# Nanobody design against a Myroides DUF3887 protein

The target is a DUF3887 domain-containing protein from Myroides, possibly just one domain of it. The binding site spans a helical face, a neighbouring strand and nearby loops.

Target sequence: MRKIFTILLMALAFVACKDTKQSKSLGDQRAGESVIGYYYSFVMSQQFDSIANYVDDDSFTDQQVADLLKVIKERKDSLGTVQSFKMTDWKLTEQNKKEKTKDFYFDYEVTYANKTTKERVFLERDGKELKISKIEFDVQ

Starting nanobody: EVKLVESGGGLVQPGGSLRLSCAASGSISYIVFVGWYRQTPGKQRDLVADIYEDGMIIYGDSVKGRFTISRDNTKNTVYLQMNSLKPEDTAVYYCYGWFLGANNYWGQGTQVTVSS

Computed backbone of the complex, before any changes:
Amino acid sequence: MRKIFTILLMALAFVACKDTKQSKSLGDQRAGESVIGYYYSFVMSQQFDSIANYVDDDSFTDQQVADLLKVIKERKDSLGTVQSFKMTDWKLTEQNKKEKTKDFYFDYEVTYANKTTKERVFLERDGKELKISKIEFDVQ
Amino acid sequence: EVKLVESGGGLVQPGGSLRLSCAASGSISYIVFVGWYRQTPGKQRDLVADIYEDGMIIYGDSVKGRFTISRDNTKNTVYLQMNSLKPEDTAVYYCYGWFLGANNYWGQGTQVTVSS
């Protein structure tokens, strides 16, 4: 996991351009997709307690985690199990180089047994750790 | 694209064993997780076992201690060793994989029937 970021950072050092497209690195995309892949795998496998390990402690109180898990369980009851999930877009929304933090969102088309819908998963990187900071369901 | 092909299903007596294989072929990218789900008629697919890129393994509660998932990366194959089989294990077993850049793939399923 940590090895992916080291290689990509060295490659970016030689591009002396102020191009906003270069802030969206392949390393960030792969890291985000990996975390969200774990998240959706736990939803699919109904390992709901495991989801708590992937959410950001600063973004979620204990009650907010419980509320999120309740929503996920209610969605399983009404829409069926998640059958597949596919990333359709992602964006770096904020970067603080002094604090070494980045914020992202990733858009997923999620196919439940009886509905396909868009979900937006927000991630926050704090140094080495990349965690879920928010999830929006049924996004337009 | 990736194709997942299951094999090793069949009819077995209670208490018996089977080994399922899931061979992956095609443009295989980085695997985040791969595993097995099973389905009986009229029910949704249930987790049997997942194995993750970091080696973490999760089993469904009803199969813990009886089933073992393993992976052979040199053959791009995931195995499910099923021991102490019960009639309740009768189902279609699906291989499922999630791959970076290639997204989600389901196999066609293989039938396992546990009956005397």

Numbering runs sequentially along each chain, without an antibody scheme. All structures and binding effects here are computed, and none has been measured. Each variant is compared with the baseline, the best design up to that point.

## CDR2 and CDR3 across the site

With I58→D in CDR2, predicted affinity falls sharply. I58 rests against target F42 and Q47, whereas the variant has no reliable pose. A charge is probably costly beside that phenylalanine ring.

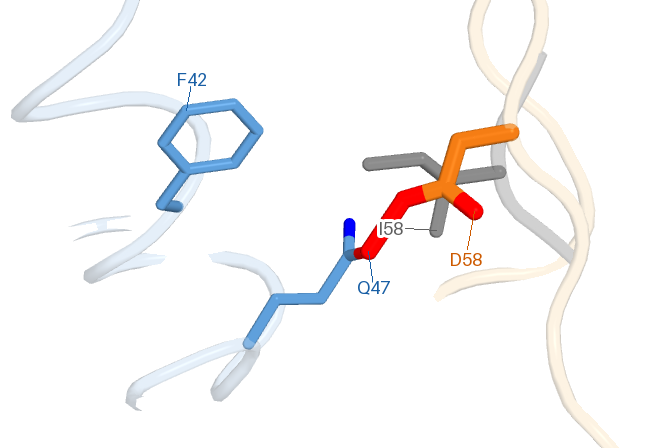
I58→D near target F42 and Q47, with the old side chain gray, the new one orange and target residues blue. Each close-up shows one of several predicted models, with close polar atoms joined by dashes; only those that persist from model to model count as bonds in the text.

The CDR3 pair W98→L and N104→Y is expected to make a far weaker binder. W98 contacts target E33 and F85, while N104 lies against target S84 and hydrogen-bonds to the F85 backbone. The variant cannot be placed confidently, and either substitution could be responsible.

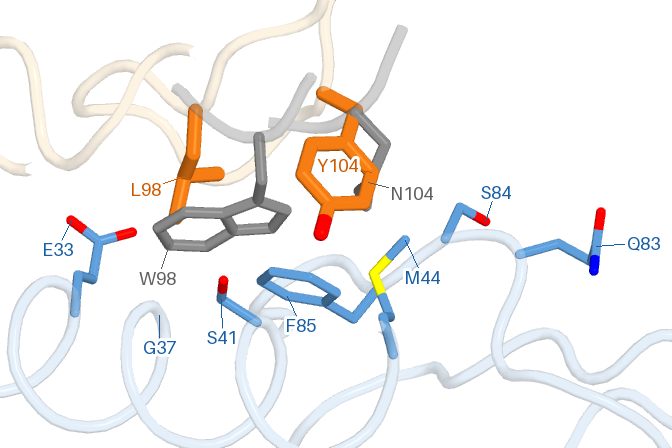
W98→L and N104→Y with target E33, S84 and F85.

Computed binding goes up with Y52→F in CDR2 and A102→G in CDR3. Y52 touches target Y38, S41 and F42 and hydrogen-bonds to S41. Lacking the hydroxyl, F52 settles against target G37 and Y38, and binder D50 takes over the bond to S41. G102 grazes the target around E33 and F85, where alanine made no stable contact. Either change may help, and both enter the baseline.

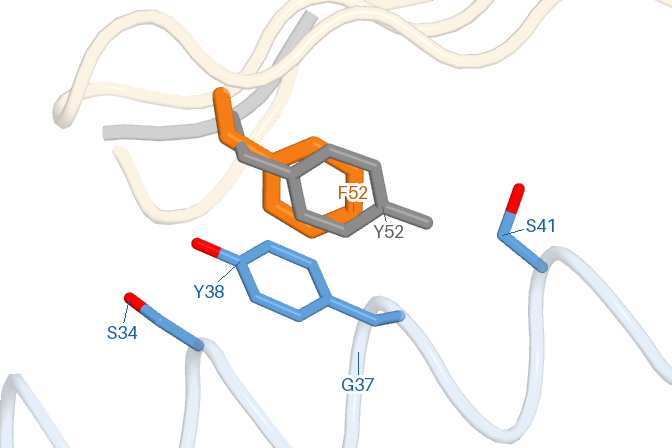
Y52→F near target G37, Y38 and S41, with the old binder overlaid on the new pose.

## CDR2 on the helical face

F52→N is predicted to destabilize the complex greatly. The ring covering target G37 and Y38 is gone, and no dependable pose emerges. A small polar amide seems a poor replacement on the flat surface that a helical glycine exposes.

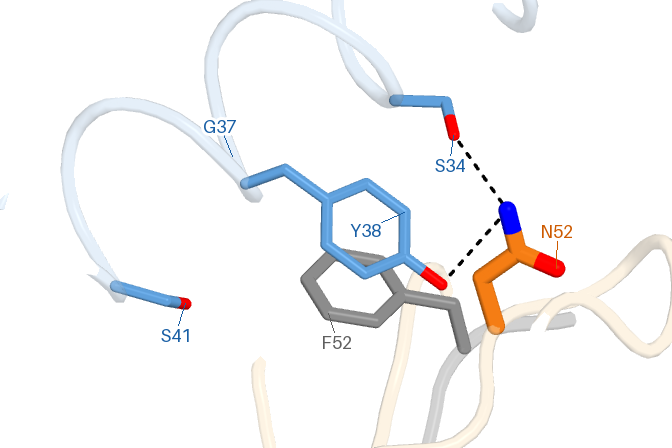
F52→N beside target G37 and Y38.

Pairing F52→Y with G101→A in CDR3 makes computed binding go down. Tyrosine returns to target Y38, S41 and F42, regaining its hydrogen bond to S41 as binder D50 loses its own. A101 keeps glycine's backbone bond to target E33. This fits a preference for phenylalanine at 52, although the added methyl at 101 may also cost something.

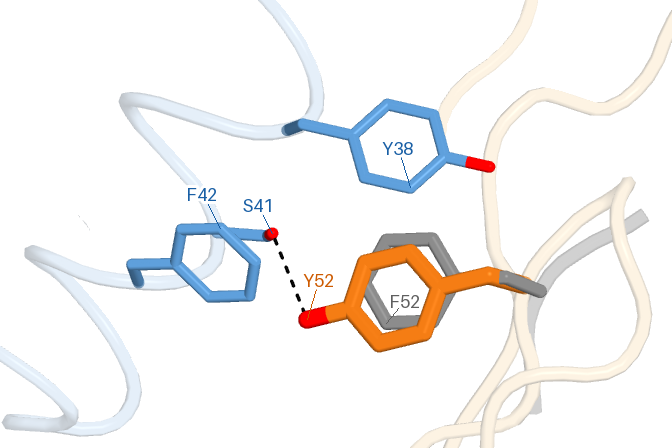
F52→Y near target Y38, S41 and F42, with the old binder overlaid on the new pose.

Predicted affinity falls with F52→L and D54→N, both in CDR2. Leucine still reaches target Y38 but no longer covers G37. N54 only brushes target Y38, to which aspartate was hydrogen-bonded. Either loss could explain the decline.

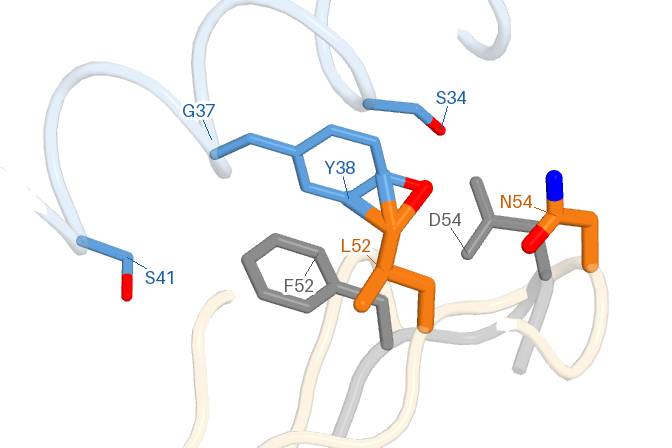
F52→L and D54→N around target G37 and Y38.

The variant carrying F52→S and I58→S is expected to be a much weaker binder. The original side chains together cover target G37, Y38 and F42, and with two serines the pose is uncertain. Small polar groups probably leave this largely nonpolar patch uncovered.

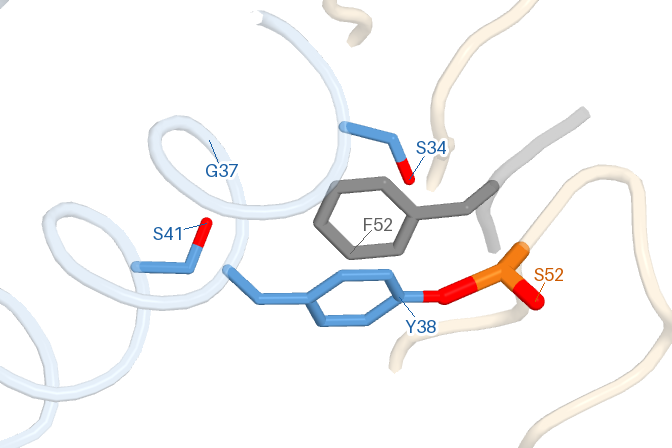
F52→S beside target G37, Y38 and S41.

## CDR3 between helix and strand

G101→S with G102→Y sends computed binding far down. The backbone bond from G101 to target E33 gives way to faint contact with target Q29 and E33, and Y102 finds no lasting partner. Binder F52 also leaves target G37. The loop may need glycine's small size or backbone freedom at one or both positions.

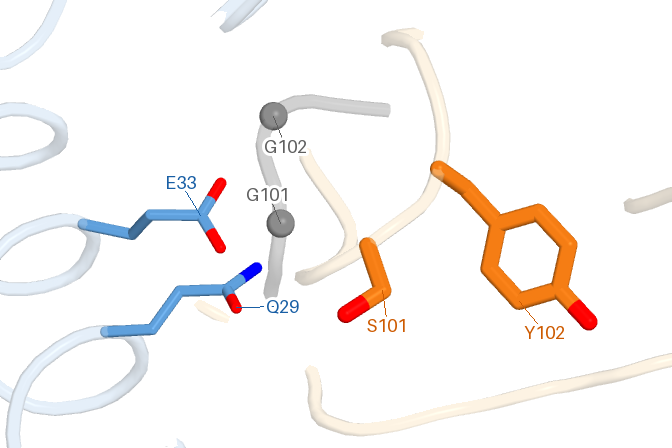
G101→S and G102→Y near target Q29 and E33, with the old binder overlaid on the new pose.

Y59→S in CDR2 and L100→K in CDR3 leave predicted affinity about level. Position 59 loses its backbone bond to target Q47. Lysine trades leucine's packing against target Q29, R30 and E33 for a hydrogen bond to S34. Gains and losses may cancel, and the baseline stays.

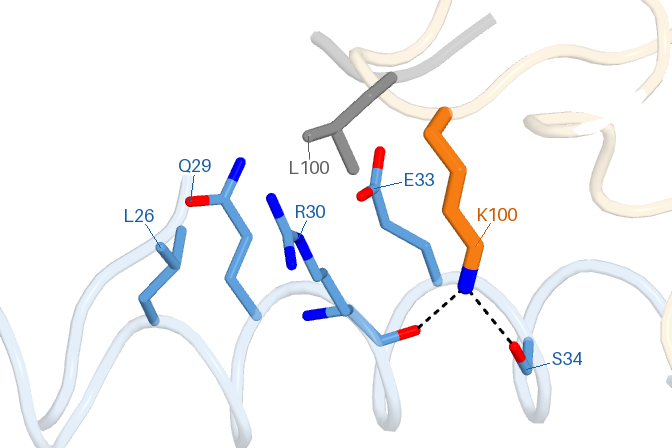
L100→K among target Q29, R30, E33 and S34.

D50→F in CDR2 together with G102→S is predicted to destabilize the complex severely. F50 leans on target S41 but cannot hydrogen-bond to it as aspartate does. S102 makes more contact than glycine, touching target K86 and bonding to the M87 backbone. That gain evidently cannot offset a cost that may come from the lost S41 bond, a constrained loop, or both.

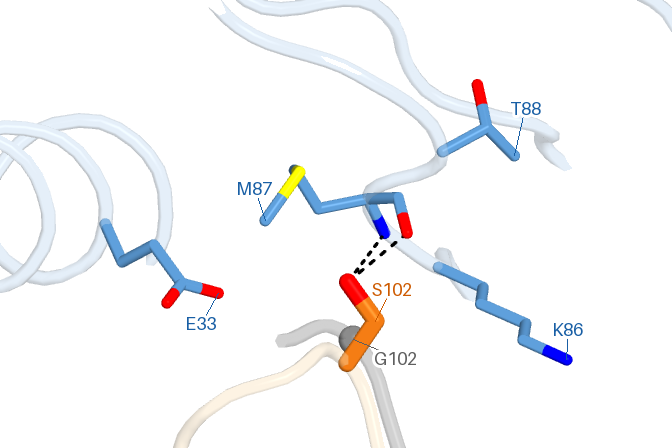
G102→S near target K86 and M87.

With L100→Y alone, computed binding holds roughly steady. Tyrosine keeps leucine's contacts with target R30 and E33, drops Q29 and adds a hydrogen bond to S34. This polar part of the site appears to tolerate varied large side chains. The baseline retains leucine.

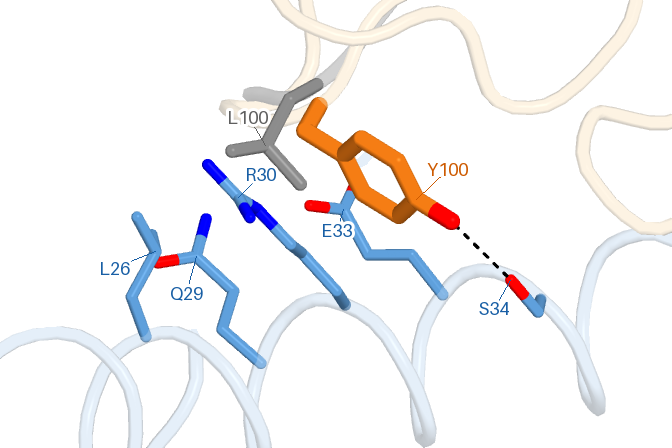
L100→Y among target Q29, R30, E33 and S34.

## CDR1 beside the helix

The CDR1 substitutions Y30→I and F33→Y are expected to give a weaker binder. I30 touches target R30 as tyrosine did, and Y33 keeps the contact with target F85 while adding G37. These contacts do not account for the drop.

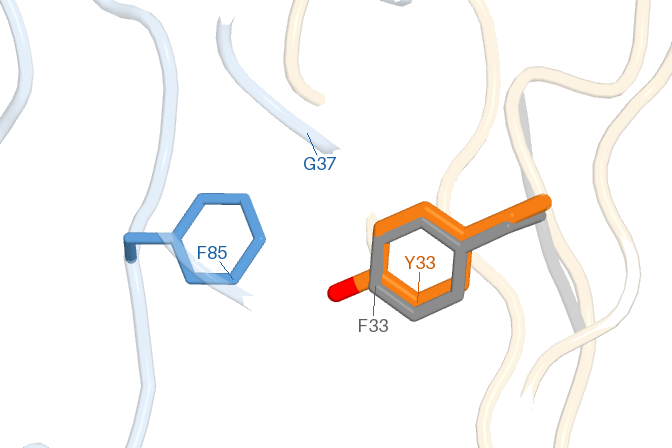
F33→Y next to target G37 and F85.

Predicted affinity rises with Y30→D alone. Aspartate has only slight contact with target R30, against which tyrosine packed, but binder S29 gains a backbone hydrogen bond to that arginine. Binder N104 loses its bond to target F85. A negative charge near the arginine may help, although no salt bridge is modelled. D30 joins the baseline.

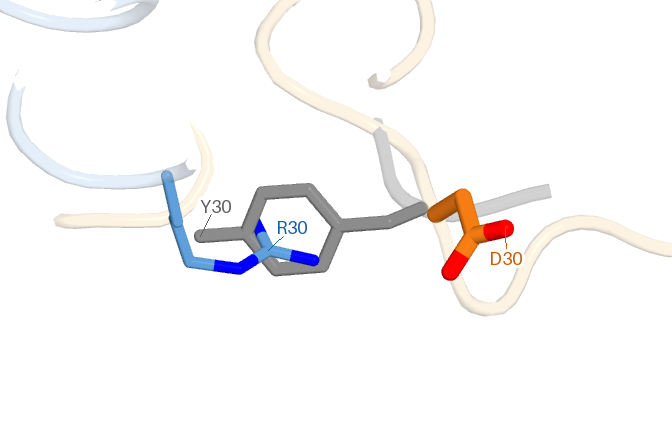
Binder Y30→D beside target R30.

## CDR2 and its surroundings

Computed binding goes down steeply with M56→L and Y59→F in CDR2. Leucine contacts target Y38 as methionine does, but F59 lacks the backbone bond to target Q47. Binder S29 also loses its bond to target R30, and F52 leaves target G37. Since the Q47 bond was lost earlier without net harm, a wider shift in fit seems the likelier cause.

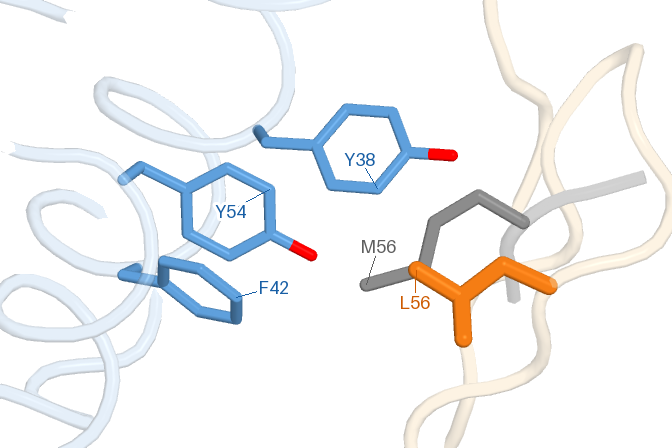
M56→L near target Y38 and F42.

Combining F52→W with M56→L is expected to yield a far weaker binder. F52 and M56 both lie against target Y38, and their replacements give no trustworthy pose. Tryptophan may be too bulky, but branched leucine is also suspect, as both variants containing L56 fare poorly.

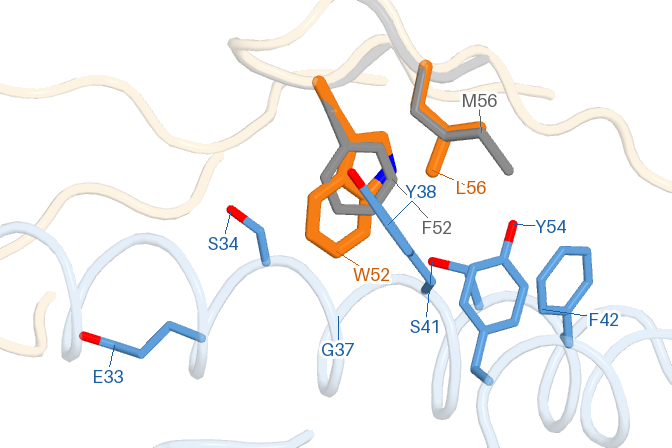
F52→W and M56→L around target G37 and Y38, with the variant overlaid on the earlier design's pose.

E53→Y in CDR2 with Y96→I in CDR3 is predicted to stabilize the complex. Y53 packs against target R30, which glutamate scarcely reached, and aromatic rings often pair well with arginine. I96 gives up tyrosine's faint contact with target F85. Elsewhere, binder F33 gains target G37, F52 gains target S34, and framework R45 bonds to the target Q83 backbone, while W98 and L100 leave target E33. The two substitutions cannot be credited separately, and both are kept.

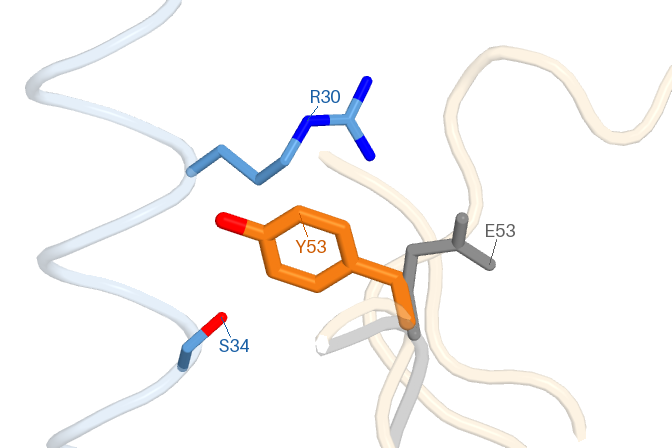
E53→Y near target R30 and S34.

## The resulting complex

This variant is the best overall, carrying Y30→D, Y52→F, E53→Y, Y96→I and A102→G. Its interface is modelled with confidence, and it is expected to be a far stronger binder than the starting nanobody.

Final sequence: EVKLVESGGGLVQPGGSLRLSCAASGSISDIVFVGWYRQTPGKQRDLVADIFYDGMIIYGDSVKGRFTISRDNTKNTVYLQMNSLKPEDTAVYYCIGWFLGGNNYWGQGTQVTVSS

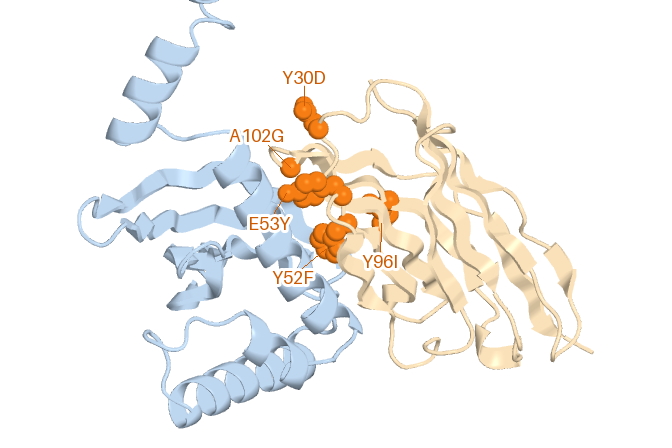
The final complex, with the target pale blue, the binder pale orange and side chains that differ from the start as orange spheres.

## What the target wants

The predictions favor nonpolar cover over target G37, Y38 and F42, supplied by binder F52 and I58, with M56 alongside. Single substitutions argue most clearly against asparagine at 52 and aspartate at 58. Variants with leucine, serine or tryptophan at 52 also lose predicted affinity, though each carries a second change. Binder D50 and D54 add hydrogen bonds to target S41 and Y38.

Near target R30, the predictions favor aspartate at binder position 30 and, less certainly, an aromatic ring at 53. Binder F33 and W98 cover target F85, N104 bonds to its backbone, and the framework reaches target M44, T81 and Q83.

Position 100 appears permissive, whereas glycine is the preferred choice at 101 and 102. Paired results also caution against phenylalanine at 50, leucine at 56, and replacing W98 and N104 together.